# An antibody Fv against a Streptomyces cold shock domain

A tryptophan on a β-strand marks this site, with a second tryptophan, a lysine and acidic loops nearby. The target is a cold shock domain-containing protein from an unclassified Streptomyces, possibly just one domain of it.

Target sequence: MPRGVVKWFSPEKRWGVIARKEEEPDARVDSVAIQGCFRDQGLRAGDRVVFDVIVDSEGVRAENVRRAGGCC

Starting design: VH: EVQLVESGGGVVQPGGSLRLSCAASGFTFSDSFMHWVRQAPGKGLEWVSVILFDPSLTYYADSVKGRFSISRDDSKNSLYLQMNSLRTEDTALYYCAKDLLLLPGGRFYGYYGMDVWGQGTTVTVSS VL: QSVLTQPPSASGTPGQRVTISCSGSSSNIGFGYVNWYQQLPGTAPKLLIYSNNKRPSGVPDRFSGSKSGTSASLAISGLQSEDEADYYCAADEIPRGYVFGGGTKLTVL

Folding the sequences together gives this model.
């Protein structure tokens, strides 16, 4: 299961960036991709997350982004 | 041409305050991350602070947290650093710098690469 | 303090290959990307390497970067007298944002 740490997230701009393993590119996360308890709280720098990875011509994107290590 | 010009440096006593400004031109300032970096005389670079394009997202080095406040005015293409409770160890040349947020090919990831720097403004804290 | 460690100095002669090491931790180099900056005497820093091993436009390919684990390295091949400068590694650090190494003064003999 892909894991990462949120580098930053802007609630106003409704997107942010997740850092992955050191050898993998960062992934973009849009607010609509956030699931679980993060849906109401939003993401913050340092949050540990799990997600699905989508790779396309625009780069790496995260989907189904939720808290790593369990439920809320 | 991308340009950054710092101003507002000067001489202050310990405990004093000073406000630095950075005027930006040649890029879409409102889409940028902006940094302050300082360099004490004869010393290395020390990162001070960053503000993201969402101005509520700010981060600080531990050495300045609680004393310095970074801000931006996108309508004036300007970056600011409010420095309070100044100490002698804050004496340095202060640079503003633009982050590599938008790369060729339409990337929107922040990699914290400072690709454009100003010439710096000098802050001296002494009694 | 989460400070990246660099040797304080390095030297070489024209035409040689020189490497500058940068040692960090899992919270910076092991977490994110490494950048390198060149600072010529009396000037502002210039971005030399970003994203571990990529060069901005205008930086010669004799400058190269690499990263392994919590360490990074800048290599300069075909050393030239104009390469005499201070070199800084830098990396993301969660949650504080960014850290620089202490810098390496490169002397070209």
């Amino acid at each position: 299961m892909p894991r990462g740490v949120v580098k930053w997230f802007s609630p106003e701009k409704r997107w942010g960036v997740i850092a992955r393993k050191e050898e993998e590119p960062d992934a973009r996360v849009d607010s609509v991709a956030i699931q679980g308890c993060f849906r109401d709280q939003g993401l913050r720098a340092g949050d540990r997350v799990v997600f699905d990875v989508i790779v396309d011509s625009e780069g790496v994107r995260a989907e189904n982004v939720r808290r790593a290590g369990g439920c809320c | 041409e991308v340009q950054l010009v710092e101003s507002g440096g000067g001489v202050v006593q310990p405990g004093g305050s000073l406000r630095l400004s950075c005027a930006a031109s040649g890029f879409t300032f409102s889409d940028s991350f902006m940094h302050w970096v300082r360099q004490a005389p004869g010393k290395g670079l020390e990162w001070v602070s960053v503000i993201l394009f969402d101005p509520s997202l700010t981060y600080y080095a531990d050495s300045v947290k609680g004393r310095f406040s970074i801000s931006r005015d996108d309508s004036k293409n300007s970056l600011y650093l409010q420095m309070n409770s100044l100490r002698t160890e804050d004496t340095a040349l202060y640079y503003c710098a633009k982050d590599l947020l938008l790369l060729p090919g339409g990337r929107f990831y922040g990699y914290y690469g400072m690709d454009v720097w100003g010439q710096g403004t000098t802050v001296t804290v002494s009694s | 303090q989460s400070v990246l460690t660099q040797p304080p100095s390095a030297s070489g002669t024209p035409g040689q290959r020189v490497t500058i090491s940068c040692s960090g931790s899992s919270s910076n180099i092991g977490f994110g990307y490494v950048n390198w900056y060149q600072q010529l005497p009396g000037t502002a820093p210039k971005l030399l390497i970003y994203s571990n091993n990529k060069r901005p436009s205008g930086v010669p390919d004799r400058f190269s970067g690499s990263k392994s684990g919590t360490s990074a390295s800048l290599a300069i091949s075909g050393l030239q007298s104009e390469d005499e400068a201070d070199y800084y590694c830098a990396a993301d650090e969660i949650p504080r944002g960014y850290v620089f190494g202490g810098g390496t003064k490169l002397t070209v003999l």

Models generate every structure here, and every binding effect is predicted from them rather than measured. H: and L: mark the binder's heavy and light chains, and unprefixed residues are the target's. Numbering is sequential along each chain. Each candidate is built on, and compared with, the best design so far.

## Candidate 1

Is H:F33->Y + H:Y112->K + L:F31->Y + L:Y33->K bad news for binding?

Result: Yes, predicted binding falls sharply, and no reliable pose emerges. Beforehand, H:F33 rests on W8, H:Y112 grazes K7, L:F31 lies against K7 and A19, and L:Y33 hydrogen-bonds to the backbone of E24 and D26. New lysines near K7 might be repelled, but no mutation can be singled out.

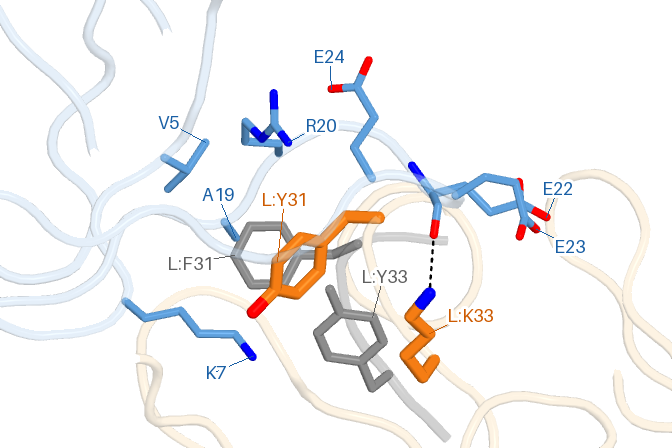
L:F31->Y and L:Y33->K near K7, A19 and E24, with old side chains gray, new ones orange and target residues blue. These views use one predicted model apiece and draw its polar contacts as dashes; some don't hold up in repeat predictions, and the text doesn't count them.

## Candidate 2

Suppose H:D54->E + H:Y109->D + L:Y33->M were introduced. What would happen to binding?

Result: It is predicted to weaken, with the pose left uncertain. H:D54 in CDR-H2 hydrogen-bonds to S10, and a longer acid might spoil that geometry or approach the like-charged E12. Methionine cannot reproduce the hydroxyl of L:Y33, while H:Y109 has only faint contacts to lose.

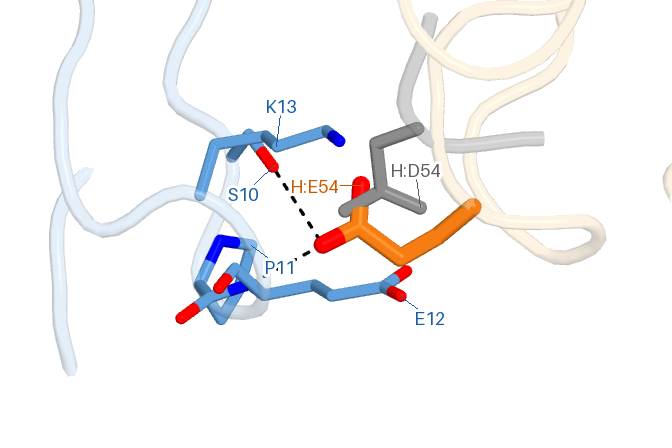
H:D54->E beside target S10, P11, E12 and K13.

## Candidate 3

If you tried H:F53->P + H:G110->S, what would you anticipate?

Result: A steep predicted decline, without a dependable pose. H:F53 sits against W8, K13 and W15, a surface that proline is probably too small to cover. H:G110 makes a backbone hydrogen bond to K7, and serine may restrict the shape of CDR-H3 there.

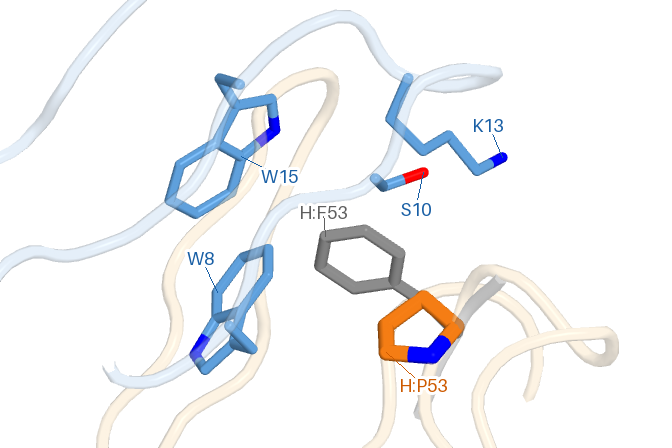
H:F53->P, overlaid on the earlier pose, near W8, K13 and W15.

## Candidate 4

Is H:Y111->W + L:P95->A bad news for binding?

Result: No, it is predicted to be good news. H:Y111 in CDR-H3 only brushes K7, whereas tryptophan packs against it, plausibly because a broader ring suits lysine's long hydrocarbon stem. In CDR-L3, L:A95 meets A45, where proline had no lasting contact. Either could help, and both carry forward.

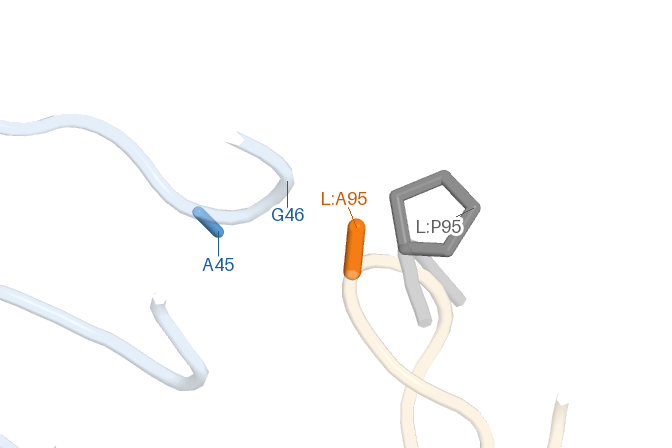
L:P95->A beside target A45 and G46.

## Candidate 5

Suppose H:Y59->F + H:P104->I + H:R107->L were introduced. How would binding respond?

Result: It is expected to improve, and all three are kept. H:F59 settles on A45, which tyrosine only skimmed, so shedding the hydroxyl may suit this small nonpolar patch. H:I104 gains a light touch on E58 and G59, and H:107 shifts its packing from E58 to R28. Their separate contributions are unknown.

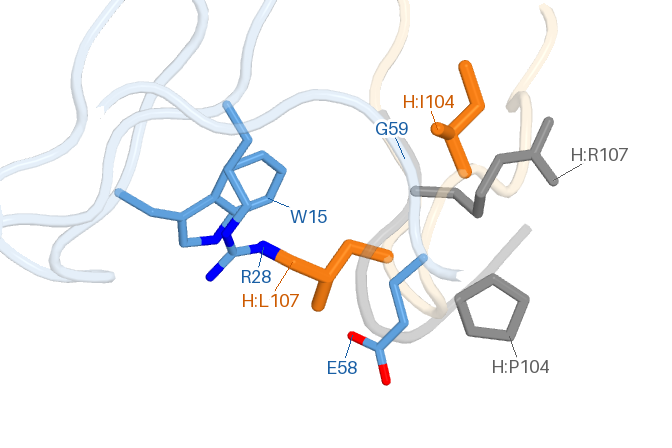
H:R107->L and H:P104->I near W15, R28, E58 and G59.

## Candidate 6

If you tried H:F108->H + L:Y33->R, what outcome would you expect?

Result: A predicted decline. H:108 grazes W15 with either ring. L:R33 replaces tyrosine's packing on D26 with a salt bridge and hydrogen-bonds to the E24 backbone, while L:K67 pairs with E22. However, the arginine also comes close to the positive K7, and repulsion or lost packing may outweigh the gains.

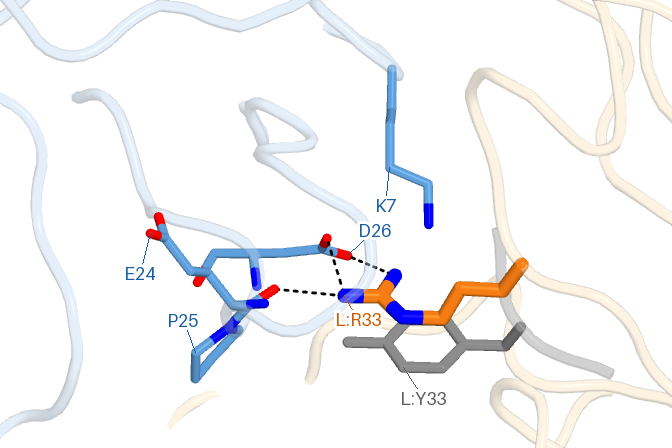
L:Y33->R among target K7, E24, P25 and D26.

## Candidate 7

Is H:L107->R + L:D92->S + L:A95->P + L:Y98->N bad news for binding?

Result: No, modelled binding improves, and all four carry forward. The restored H:R107 now packs on W15 and R28 and forms a salt bridge with D30, which may offset the like charge of R28. L:P95 returns to sit on A45 and G46, which alanine scarcely reached. L:S92 gives up a salt bridge with K7, but L:I94 gains packing there. L:98 has no persistent contact either way.

Both restored residues were removed in earlier improvements, a reminder that a successful group does not vouch for each member.

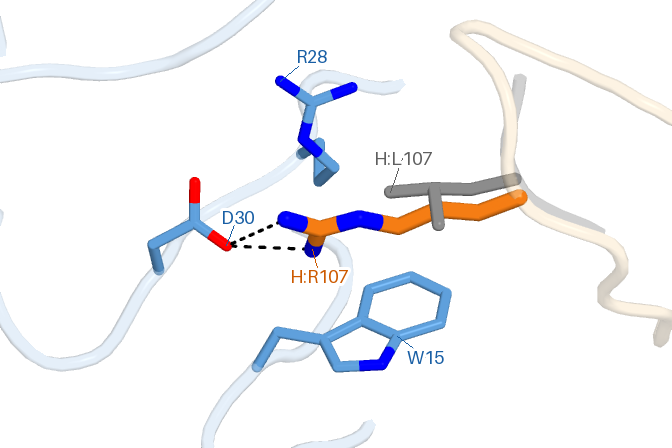
H:L107->R near target W15, R28 and D30.

## Candidate 8

Suppose H:L52->D + H:D54->E were introduced. What would become of binding?

Result: It is predicted to weaken greatly, and no trustworthy pose remains. H:L52 lies against W8, where aspartate would put a charge in place of a hydrophobic contact. H:E54 may again disturb the hydrogen bond to S10, though its own effect is not isolated.

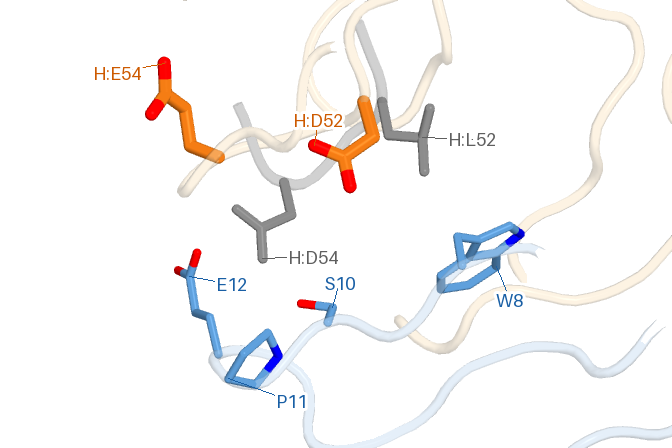
H:D54->E and H:L52->D, overlaid on the earlier pose, near W8, S10 and E12.

## Candidate 9

If you tried H:F53->L + L:S92->K, what would you anticipate?

Result: A large predicted decline, with the pose unresolved. Leucine is hydrophobic but lacks the flat ring that H:F53 presents to W8, K13 and W15. L:S92 lies at the edge of K7, so a lysine there could add repulsion.

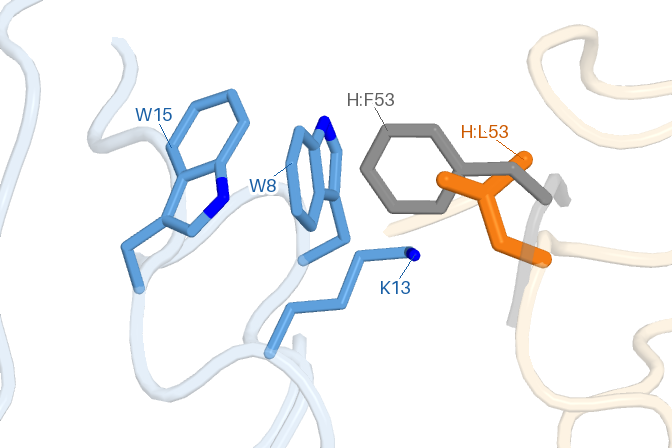
H:F53->L, overlaid on the earlier pose, beside W8, K13 and W15.

## Candidate 10

Is H:Y109->H + L:F31->M bad news for binding?

Result: Yes, the prediction worsens. H:Y109 packs on W15 and V17, but the smaller histidine keeps only V17. L:F31 in CDR-L1 now spreads across G4, V5, A19, R20 and K21, whereas methionine holds only V5. Both patches appear to favor a broad aromatic side chain.

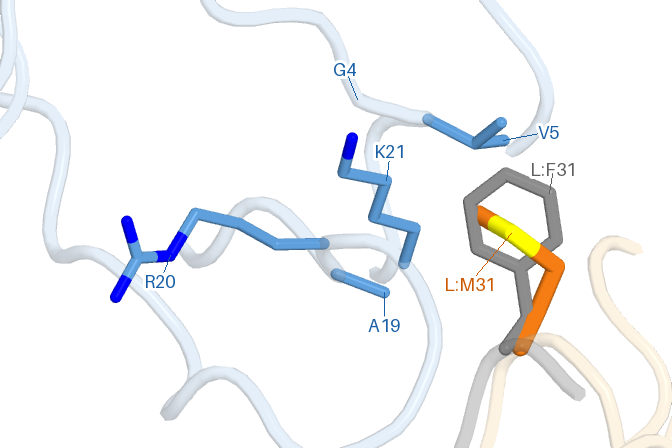
L:F31->M near target G4, V5, A19, R20 and K21.

## Candidate 11

Suppose H:F53->D + H:R107->Q + L:F31->Y were introduced. What would happen to binding?

Result: It is expected to drop steeply, and the model finds no convincing pose. Aspartate removes the ring of H:F53 from the tryptophans, and neutral glutamine cannot make a salt bridge with D30. L:Y31 retains a ring and seems the mildest change, but this candidate cannot separate them.

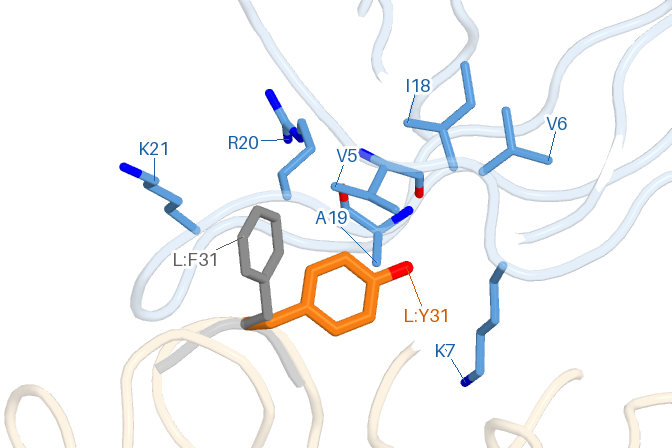
L:F31->Y, overlaid on the earlier pose, near V5, K7, A19 and K21.

## Candidate 12

If you tried L:F31->Y + L:S92->I, what outcome would you expect?

Result: A predicted improvement, and both are kept. L:Y31 covers the same G4, V5, A19, R20 and K21 as phenylalanine, and L:I92 grazes K7 as serine did, so the contacts do not explain the gain. The result does suggest that the accompanying mutations drove the losses in candidates 1 and 11.

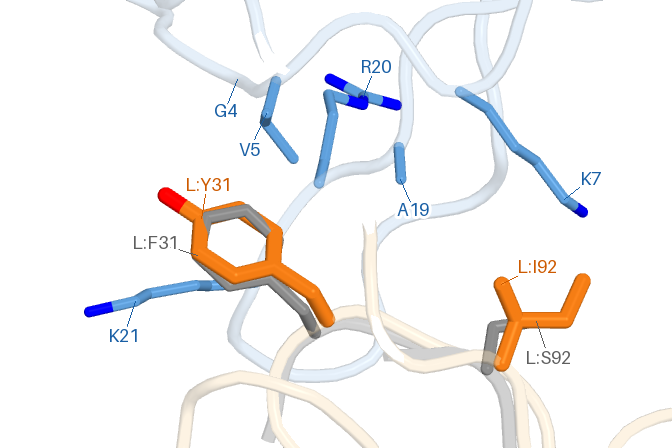
L:F31->Y and L:S92->I near V5, K7, A19, R20 and K21.

## Candidate 13

Is H:R107->I + L:P95->L bad news for binding?

Result: Yes, computed binding declines. H:I107 still packs on W15 and R28 and avoids the like-charge encounter, but loses the salt bridge to D30. L:L95 keeps proline's contacts with A45 and G46. The lost bridge may matter in this setting, although an altered CDR-L3 shape could too.

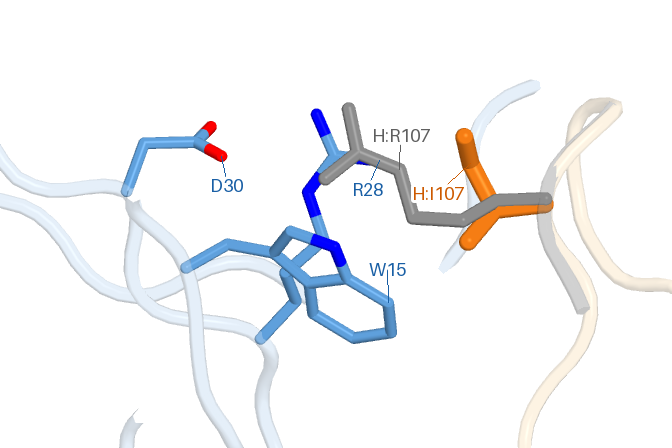
H:R107->I beside target W15, R28 and D30.

## Candidate 14

Suppose H:F33->M + H:Y112->R + L:Y33->S + L:P95->L were introduced. How would binding respond?

Result: It is predicted to weaken sharply, with no settled pose. Three rings go at once: H:F33 on W8, and H:Y112 and L:Y33, which both pack on and hydrogen-bond to D26. L:P95 on A45 and G46 changes too, so the cause cannot be narrowed down.

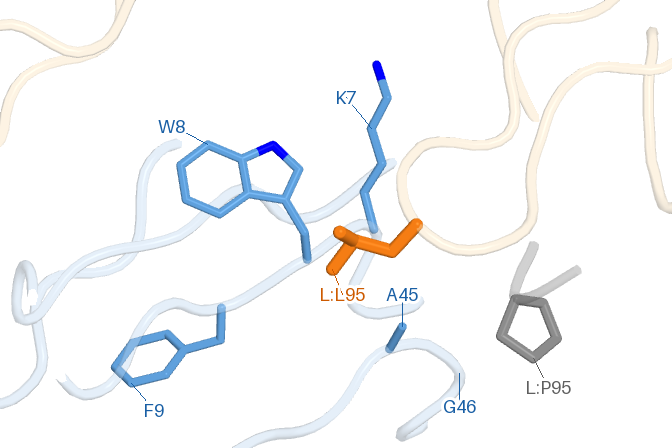
L:P95->L, overlaid on the earlier pose, near W8, A45 and G46.

## Candidate 15

If you tried H:P55->L + H:Y109->D, what would you anticipate?

Result: A large predicted decline, again without a reliable pose. H:Y109 covers W15, V17 and R28, and a short acid is probably a poor substitute on that largely nonpolar surface. H:P55 has no regular target contact but may shape CDR-H2 between its contacting neighbors.

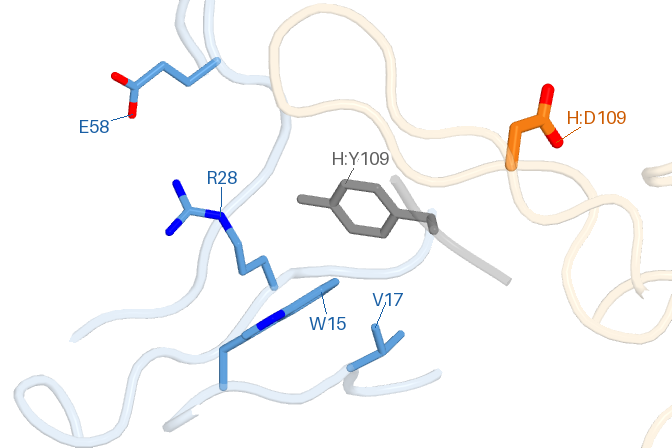
H:Y109->D, overlaid on the earlier pose, near W15, V17 and R28.

## The best design

Candidate 12 is the overall best, with a confidently modelled interface and predicted binding far better than the start. Its net mutations are H:Y59->F + H:P104->I + H:Y111->W + L:F31->Y + L:D92->I + L:Y98->N.

Final design: VH: EVQLVESGGGVVQPGGSLRLSCAASGFTFSDSFMHWVRQAPGKGLEWVSVILFDPSLTFYADSVKGRFSISRDDSKNSLYLQMNSLRTEDTALYYCAKDLLLLIGGRFYGWYGMDVWGQGTTVTVSS VL: QSVLTQPPSASGTPGQRVTISCSGSSSNIGYGYVNWYQQLPGTAPKLLIYSNNKRPSGVPDRFSGSKSGTSASLAISGLQSEDEADYYCAAIEIPRGNVFGGGTKLTVL

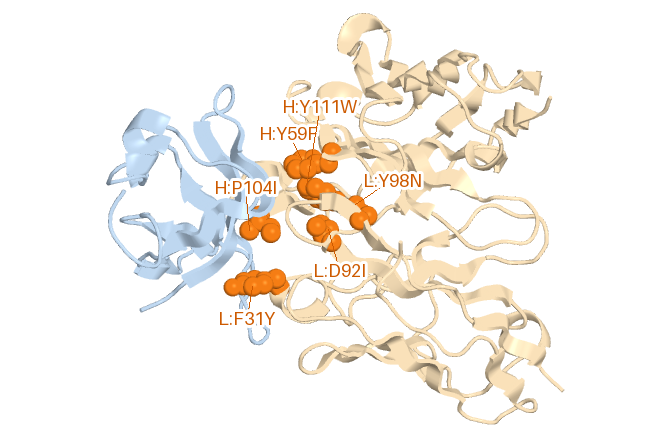
The final complex, with the target pale blue, the binder pale orange and side chains that differ from the start as orange spheres.

## What does this target want?

The predictions favor hydrophobic, mostly aromatic cover for the tryptophans: H:F33, H:L52 and H:F53 on W8, with H:F53 and H:Y109 on W15. They favor H:W111 against K7 and W8, and a broad ring at L:31 over V5, A19 and their neighbors. Nonpolar H:F59 and L:P95 meet A45, while L:I94 packs on V5 and K7.

The favored polar contacts are specific: the short acid H:D54 to S10, H:R107 to D30, and tyrosines at H:112 and L:33 to D26. A salt bridge from L:92 to K7 appears dispensable.

Since mutations always come in groups, the cautions are inferences. The predictions argue against acids facing the tryptophans, smaller replacements for the contacting rings, a longer acid at H:54, and added positive charge near K7.